User: Here is a nanobody design against CipC, a protein from Mucorineae. How does it sit?

Target: MGLFDKFSEQHGEVQNTAHEHKGHLSHELIAGAASFEAIKAYNKHCEENGKPVDHGTAKALLAGFAGMALDKLIETKGLDFIDKQKAKRHAEDEVKQYYEEEH

Starting binder: QVQLVESGGGLVQAGGSLRLSCVVSGSDFDGDLMGWYRQAPGKQRELVAAISPSGITAYVDSVKGRFTISKDNAKKTVYLQMNSLKPEDTADYFCNLVERPDFSNDVWGQGTQVTVSS

Here is the predicted structure of the unmutated complex.
């Protein structure tokens, strides 16, 4: 199973977790859900605006989308209890790993 | 409708500093991904820096350690502090916004010129 498929499953788990059970969501699971959304948004942005030629530039932009997706999940799912910095580093690492495997 | 107005460009000597500002209107701002891109004559536009709604930042390698992206949610303004400027940094600099609702709706400013003389 590829990284994107793993992120898709993690995203589904976060989306399907009832409010009263949200306290059991780990930063790793939330970061994976954010990575899924980030990759989808990044791909759409690049389809409309062109792909960055430089791999360093592409990874930086994808990391920015990961941060945005994480912030969206925290706000919309009421996940203020998580360690944001830990989830940030995990999501950034996961999307960069995804990028490297796809190139 | 969302509008982005850049300012702060100009002529500066190598080694100098500039601070770019981008004021956003017509958007929530707090939930948007903000970025700075640049385009030199005859070259493709390239990402310089991005900042997420929570302040998570990313930079391209060529500016890392020299440029800093930041924002002020109260003023709906994103900044690019550019230090240790080099002639290679000469370009039009554009502010970019990606609206959180669908992540695919992005807006561009008109640009502000930065010229670094040797």
């Amino acid at each position: 199973m590829g990284l994107f498929d793993k992120f898709s499953e993690q995203h589904g788990e976060v989306q399907n977790t009832a409010h009263e059970h949200k306290g059991h969501l780990s930063h790793e699971l939330i970061a994976g859900a954010a990575s899924f959304e980030a990759i989808k948004a990044y791909n759409k942005h690049c389809e409309e605006n062109g792909k960055p030629v430089d791999h360093g530039t592409a990874k930086a932009l994808l990391a920015g989308f990961a941060g945005m997706a994480l912030d969206k999940l925290i706000e919309t799912k009421g996940l203020d209890f998580i360690d944001k910095q830990k989830a940030k580093r995990h999501a950034e690492d996961e999307v960069k790993q995804y990028y490297e495997e796809e190139h | 409708q969302v509008q982005l107005v850049e300012s702060g460009g100009g002529l500066v000597q190598a080694g100098g500093s500039l601070r770019l500002s981008c004021v956003v209107s017509g958007s929530d701002f707090d939930g948007d991904l903000m970025g700075w891109y640049r385009q030199a004559p005859g070259k493709q536009r390239e990402l310089v820096a991005a900042i997420s709604p929570s302040g998570i930042t990313a930079y391209v390698d060529s500016v890392k350690g020299r440029f800093t992206i930041s924002k002020d949610n109260a003023k709906k303004t994103v900044y690019l502090q550019m230090n240790s400027l080099k002639p290679e940094d000469t370009a039009d600099y554009f502010c970019n916004l990606v609206e959180r609702p669908d992540f695919s709706n992005d807006v561009w400013g008109q640009g502000t010129q930065v010229t670094v003389s040797s």

Advisor: It lies across a mostly helical surface. The structures and binding effects here are all computed, not measured. Numbering runs sequentially along each chain, not by an antibody scheme.

The binder's Leu33, Val98 and Phe103 cover a hydrophobic patch that includes the target's Ala41, Phe65, Met68 and Ala69. In CDR2, Ser52 and Ser54 hydrogen-bond to target Asp71, and in CDR3, Arg100 forms a salt bridge with target Glu75. The binder's Tyr37 and Asp106 hydrogen-bond to His45 and Asn49, respectively.

User: Does S54D/R100F make this a better binder?

Advisor: Yes, it is predicted to be far better. Binder residue 54 trades its hydrogen bonds to Asp71 for a salt bridge with target Lys88, despite lying near the acidic Asp71 and Glu92. Phe100 gives up arginine's salt bridge but lays its ring against the target's Asp71, Lys72 and Glu75, whose side-chain carbons offer packing surface. Neither swap can be credited alone. This mutant becomes the incumbent.

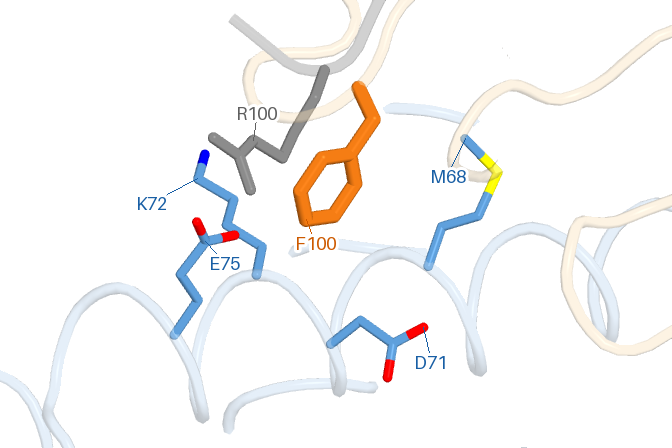
R100F near target Met68, Asp71, Lys72 and Glu75, with the old side chain gray, the new one orange and the target's residues blue. These views use one predicted model apiece and draw its polar contacts as dashes; some don't hold up in repeat predictions, and the text doesn't count them.

User: My colleague thinks adding G31K weakens binding. Is that true?

Advisor: No, predicted binding is stronger. Gly31 in CDR1 only grazes target Met68, whereas lysine reaches Glu75, plausibly replacing the salt bridge that left with Arg100. The incumbent now carries S54D/R100F/G31K.

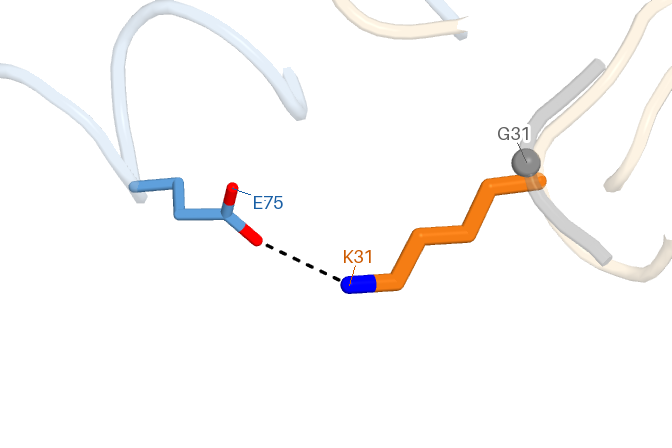
G31K beside target Glu75.

User: Can you tell me whether F100S damages the interface?

Advisor: Yes, predicted binding suffers. The ring rests on the target's Asp71, Lys72 and Glu75, while serine, probably too short, makes no lasting contact. Phe100 stays.

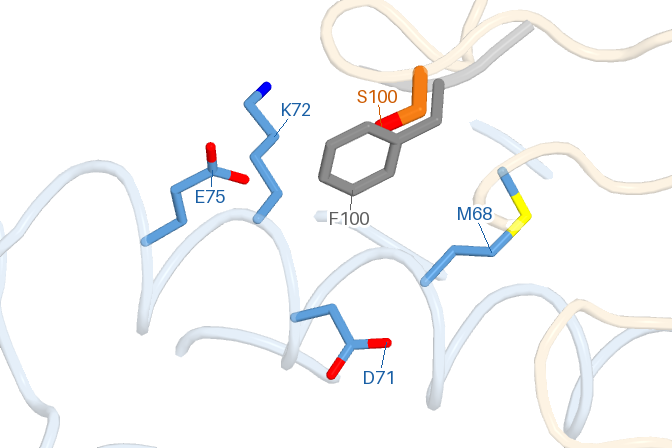
F100S with target Met68, Asp71, Lys72 and Glu75.

User: Does F100Y/F103S cost us anything?

Advisor: Yes, a great deal of predicted binding. Tyr100 keeps the ring's packing and adds hydrogen bonds to target Glu75 and the Asp71 backbone. But where Phe103 nestles against the target's Ala41, Met68, Ala69 and Lys72, serine only skims the patch. That lost hydrophobic cover is the likelier cause, though the swaps aren't separated. Neither is kept.

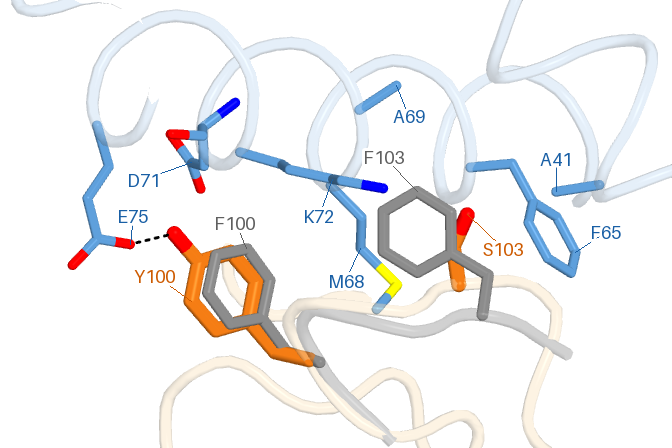
F100Y/F103S with target Ala41, Phe65, Met68, Ala69, Asp71, Lys72 and Glu75.

User: I wonder whether D54E makes it a weaker binder.

Advisor: Yes, much weaker in the prediction. Glutamate keeps the salt bridge to target Lys88 and still lies near Asp71, so the local contacts don't explain such a drop. Elsewhere, binder Asp61 loses a backbone hydrogen bond to the target's own Asp54, so perhaps the extra carbon shifts the binder's seating. Aspartate stays.

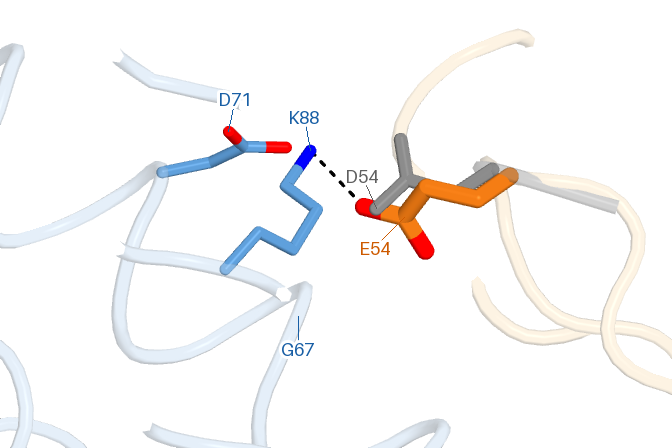
D54E with target Gly67, Asp71 and Lys88.

User: Any binding benefit from F100W?

Advisor: No predicted benefit, and no harm. Tryptophan covers the same three target residues and adds packing and a backbone hydrogen bond at Met68, but binder Lys31 loses its bridge to Glu75. These changes may cancel, and the incumbent stands.

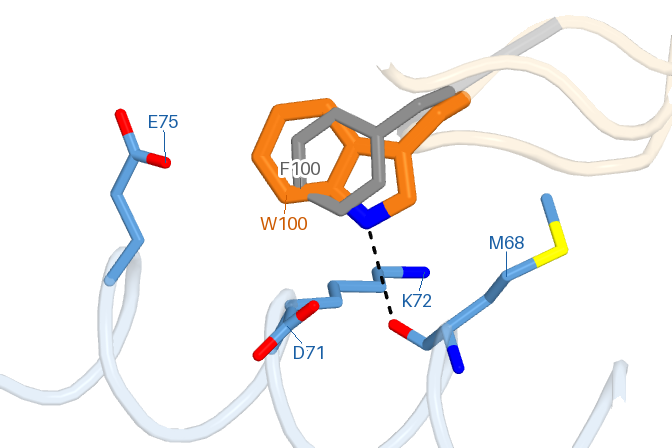
F100W with target Met68, Asp71, Lys72 and Glu75.

User: Does I56S/F103L improve the binder?

Advisor: No, it is predicted to be about the same. In CDR2, Ser56 gives up isoleucine's contacts with target Ala63 and Glu92. Leu103 loses Lys72 but holds Ala41, Met68 and Ala69, suggesting that a sizeable hydrophobic side chain can serve there without a ring. The pair isn't adopted.

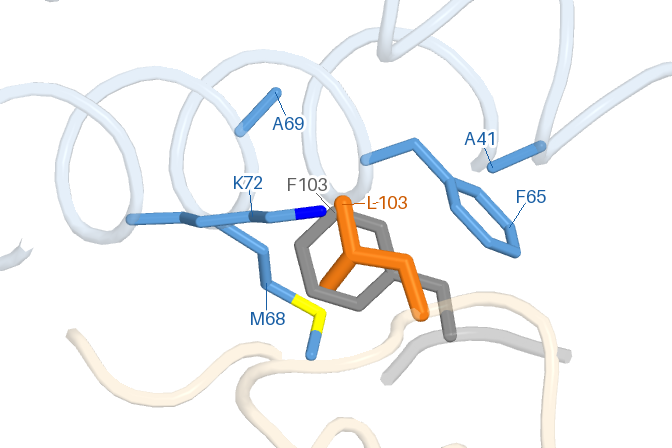
F103L with target Ala41, Phe65, Met68, Ala69 and Lys72.

User: My colleague expects S52L/D54S to bind more poorly than the incumbent. Your opinion?

Advisor: The prediction agrees, by a wide margin. In the incumbent, Ser52 sits against target Gly64 and the binder's Asp54 pairs with Lys88. The mutant can't be placed reliably, so its contacts are unknown. Leucine may crowd the helix, and serine cannot form the salt bridge, but either explanation is conjecture. Both swaps are dropped.

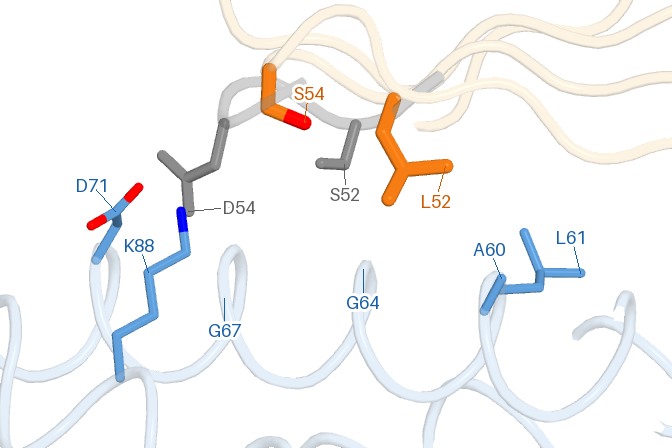
S52L/D54S with target Ala60, Leu61, Gly64, Gly67, Asp71 and Lys88.

User: Would Y59Q damage the interface?

Advisor: Yes, binding is expected to suffer. Both residues hydrogen-bond to target Thr57 through the binder's backbone, so that contact doesn't explain it. The binder's Ser52, Ile56 and Ala58 each lose a contact while Leu47 and Val60 gain one, hinting that tyrosine helps position CDR2. It stays.

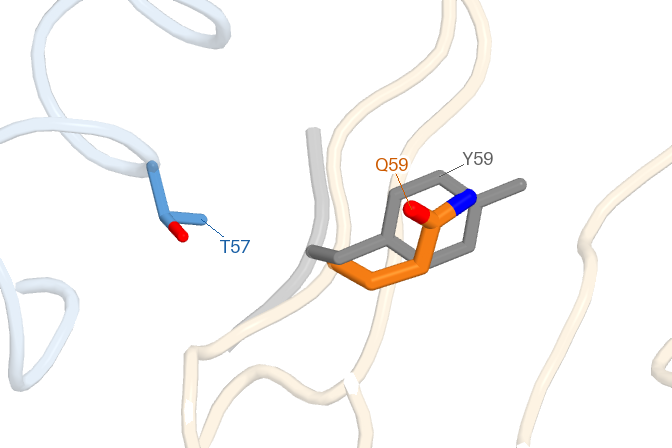
Y59Q beside target Thr57.

User: Is there a cost to S104D?

Advisor: No, predicted binding holds. In CDR3, serine's packing against target Lys44 becomes a salt bridge, and binder Asp102 gains another with Lys72, while Phe103 loses touch with Lys72. Exposed charge pairs often yield little, since water competes for them. The incumbent is unchanged.

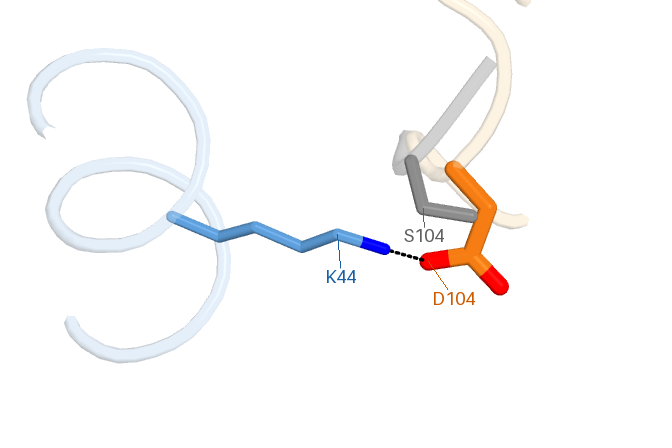
S104D beside target Lys44.

User: Might F100D make it a weaker binder?

Advisor: Yes, it is modelled as weaker. Aspartate merely brushes target Met68 and Lys72, and the binder's Val98 and Phe103 each lose a contact. It lacks the ring's broad surface, and its charge probably sits poorly near Asp71 and Glu75. It is set aside.

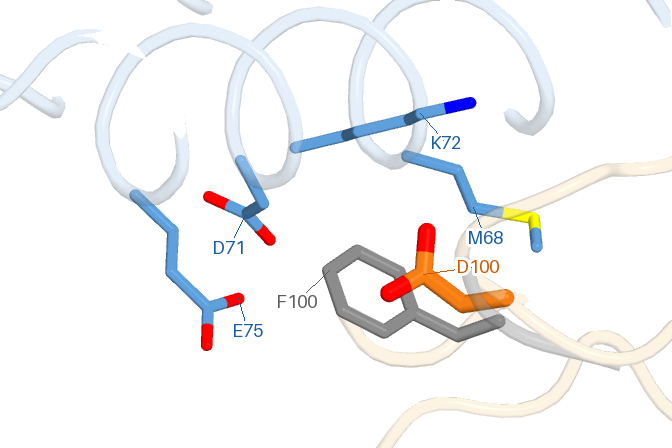
F100D with target Met68, Asp71, Lys72 and Glu75.

User: Any gain from I56L/F103M?

Advisor: Neither gain nor harm is predicted. Leu56 keeps target Ala63 and exchanges Glu92 for Ala60. Met103, like leucine there, loses Lys72 but covers Ala41, Met68 and Ala69, again suggesting that hydrophobic bulk is what counts. The incumbent remains.

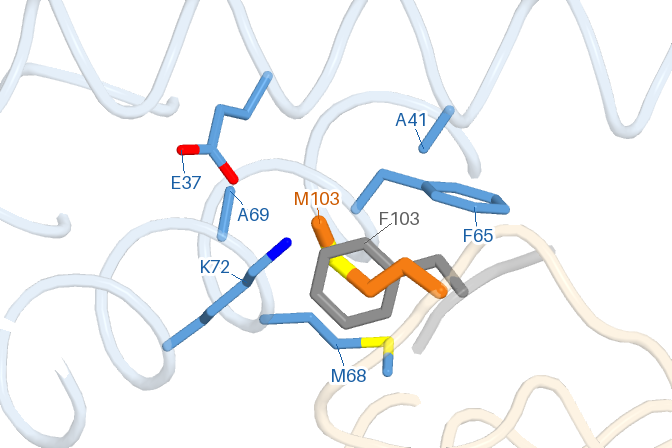
F103M with target Ala41, Phe65, Met68, Ala69 and Lys72.

User: Does P101Q/F103D make a better binder?

Advisor: No, a worse one by prediction. Gln101 replaces proline's packing on target Lys72 with a backbone hydrogen bond. Asp103 leaves the hydrophobic patch and hardly reaches Lys44, while Phe100 shifts from Asp71 and Glu75 toward Ala41 and Met68. A charge probably suits that patch badly, though losing proline may also matter. Neither carries forward.

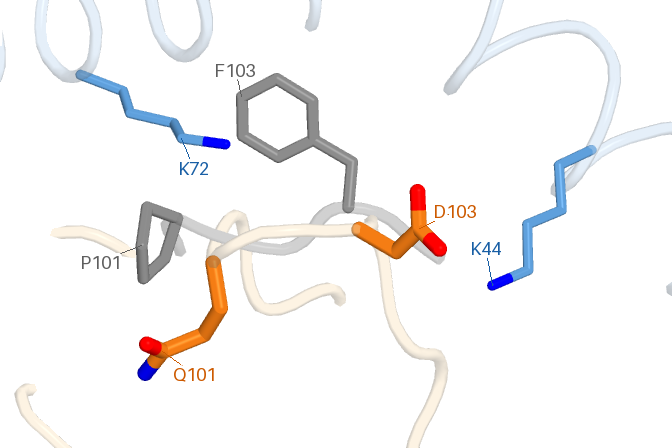
P101Q/F103D with target Lys44 and Lys72, the old binder overlaid on the new pose.

User: Is I56V/P101A a poorer binder, as my colleague suspects?

Advisor: Yes, far poorer in the model. Val56 only grazes target Ala63 and Glu92, where isoleucine packs, and Ala101 exchanges proline's packing on Lys72 for a backbone hydrogen bond. Since serine at 56 is tolerated in another pair, I suspect the loss of proline's stiffness in CDR3, but no mutant isolates it. Both swaps are discarded.

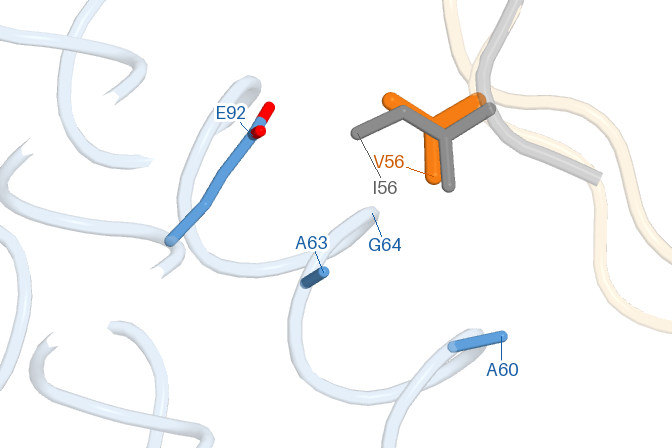
I56V with target Ala60, Ala63, Gly64 and Glu92.

User: Could you tell me whether F100Q harms the interface?

Advisor: Yes, predicted binding declines. Glutamine keeps target Lys72 but loses Asp71 and Glu75, and binder Phe103 slips off Lys72. A flexible polar chain seems a poor substitute for a flat ring, so Phe100 remains.

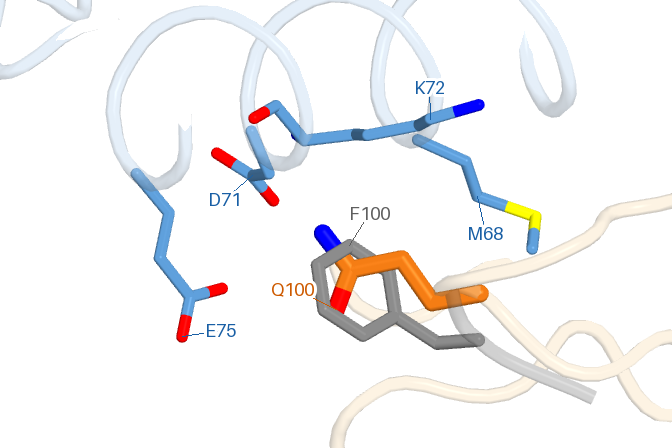
F100Q with target Met68, Asp71, Lys72 and Glu75.

User: Do we lose anything with N96H/V98A?

Advisor: Yes, predicted binding falls. His96, like asparagine, makes only glancing contact near target His45. Ala98 loses valine's hold on Phe65, and binder Phe103 comes away from Ala41, Ala69 and Lys72. Valine may help seat CDR3 on the patch, though histidine could share the blame. The pair is left out.

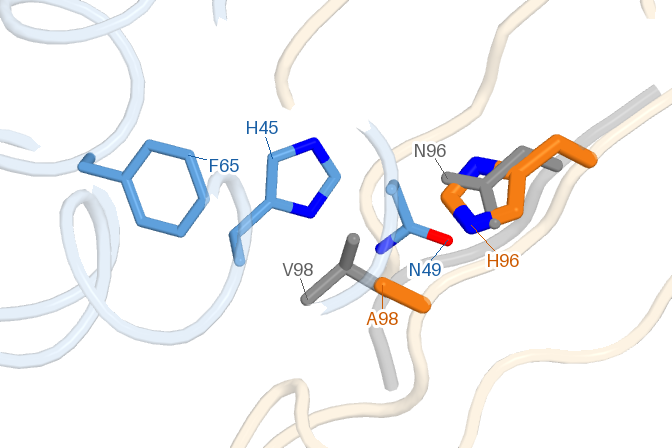
N96H/V98A with target His45, Asn49 and Phe65.

User: I was wondering whether E99P weakens the binder.

Advisor: No, it is predicted to be stronger. Neither residue at this CDR3 position keeps steady contact with the target, and the only addition is binder Ile56 against Gly64, so contacts explain little. Proline may stiffen the loop in a useful shape, or shedding a negative charge may help. The swap is kept.

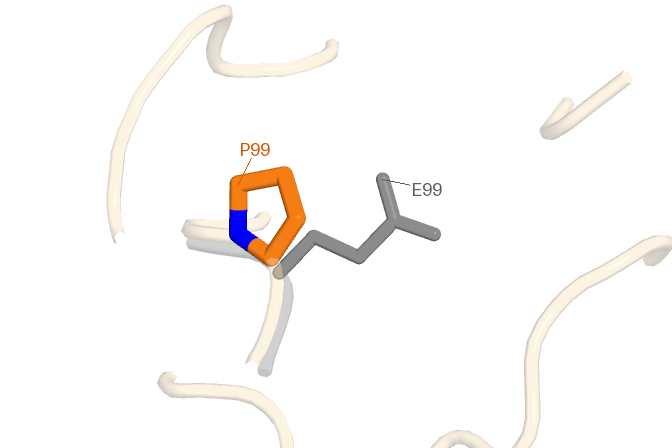
E99P, with no target residue close enough to be drawn.

User: Which design comes out best, and what does this target want?

Advisor: The best is G31K/S54D/E99P/R100F, predicted to bind far better than the start, with a confidently modelled interface.

Final binder: QVQLVESGGGLVQAGGSLRLSCVVSGSDFDKDLMGWYRQAPGKQRELVAAISPDGITAYVDSVKGRFTISKDNAKKTVYLQMNSLKPEDTADYFCNLVPFPDFSNDVWGQGTQVTVSS

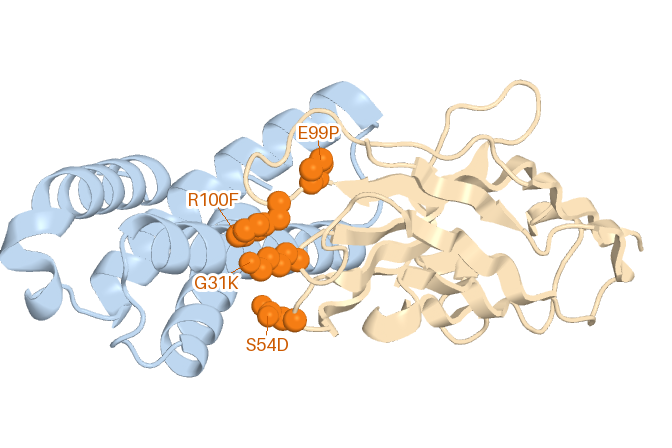
The final complex, with the target pale blue, the binder pale orange and the side chains that differ from the start as orange spheres.

The predictions favor a hydrophobic center, with the binder's Leu33, Pro53, Val98 and residue 103 covering the target's Ala41, Phe65, Met68 and Ala69. Position 103 appears to accept phenylalanine, leucine or methionine. Position 100 wants an aromatic ring, phenylalanine or tryptophan, across target Asp71, Lys72 and Glu75.

Around that center, they favor binder Lys31 facing Glu75 and binder Asp54 facing Lys88, with proline at 99 and tyrosine at 59 perhaps holding the loops in shape. Positions 56 and 104 seem more forgiving.

They disfavor serine, aspartate or glutamine at 100, glutamate at 54 and glutamine at 59. On the weaker evidence of paired swaps, also avoid small polar or charged residues at 103, a bulky one at 52, shrinking Val98 and replacing Pro101.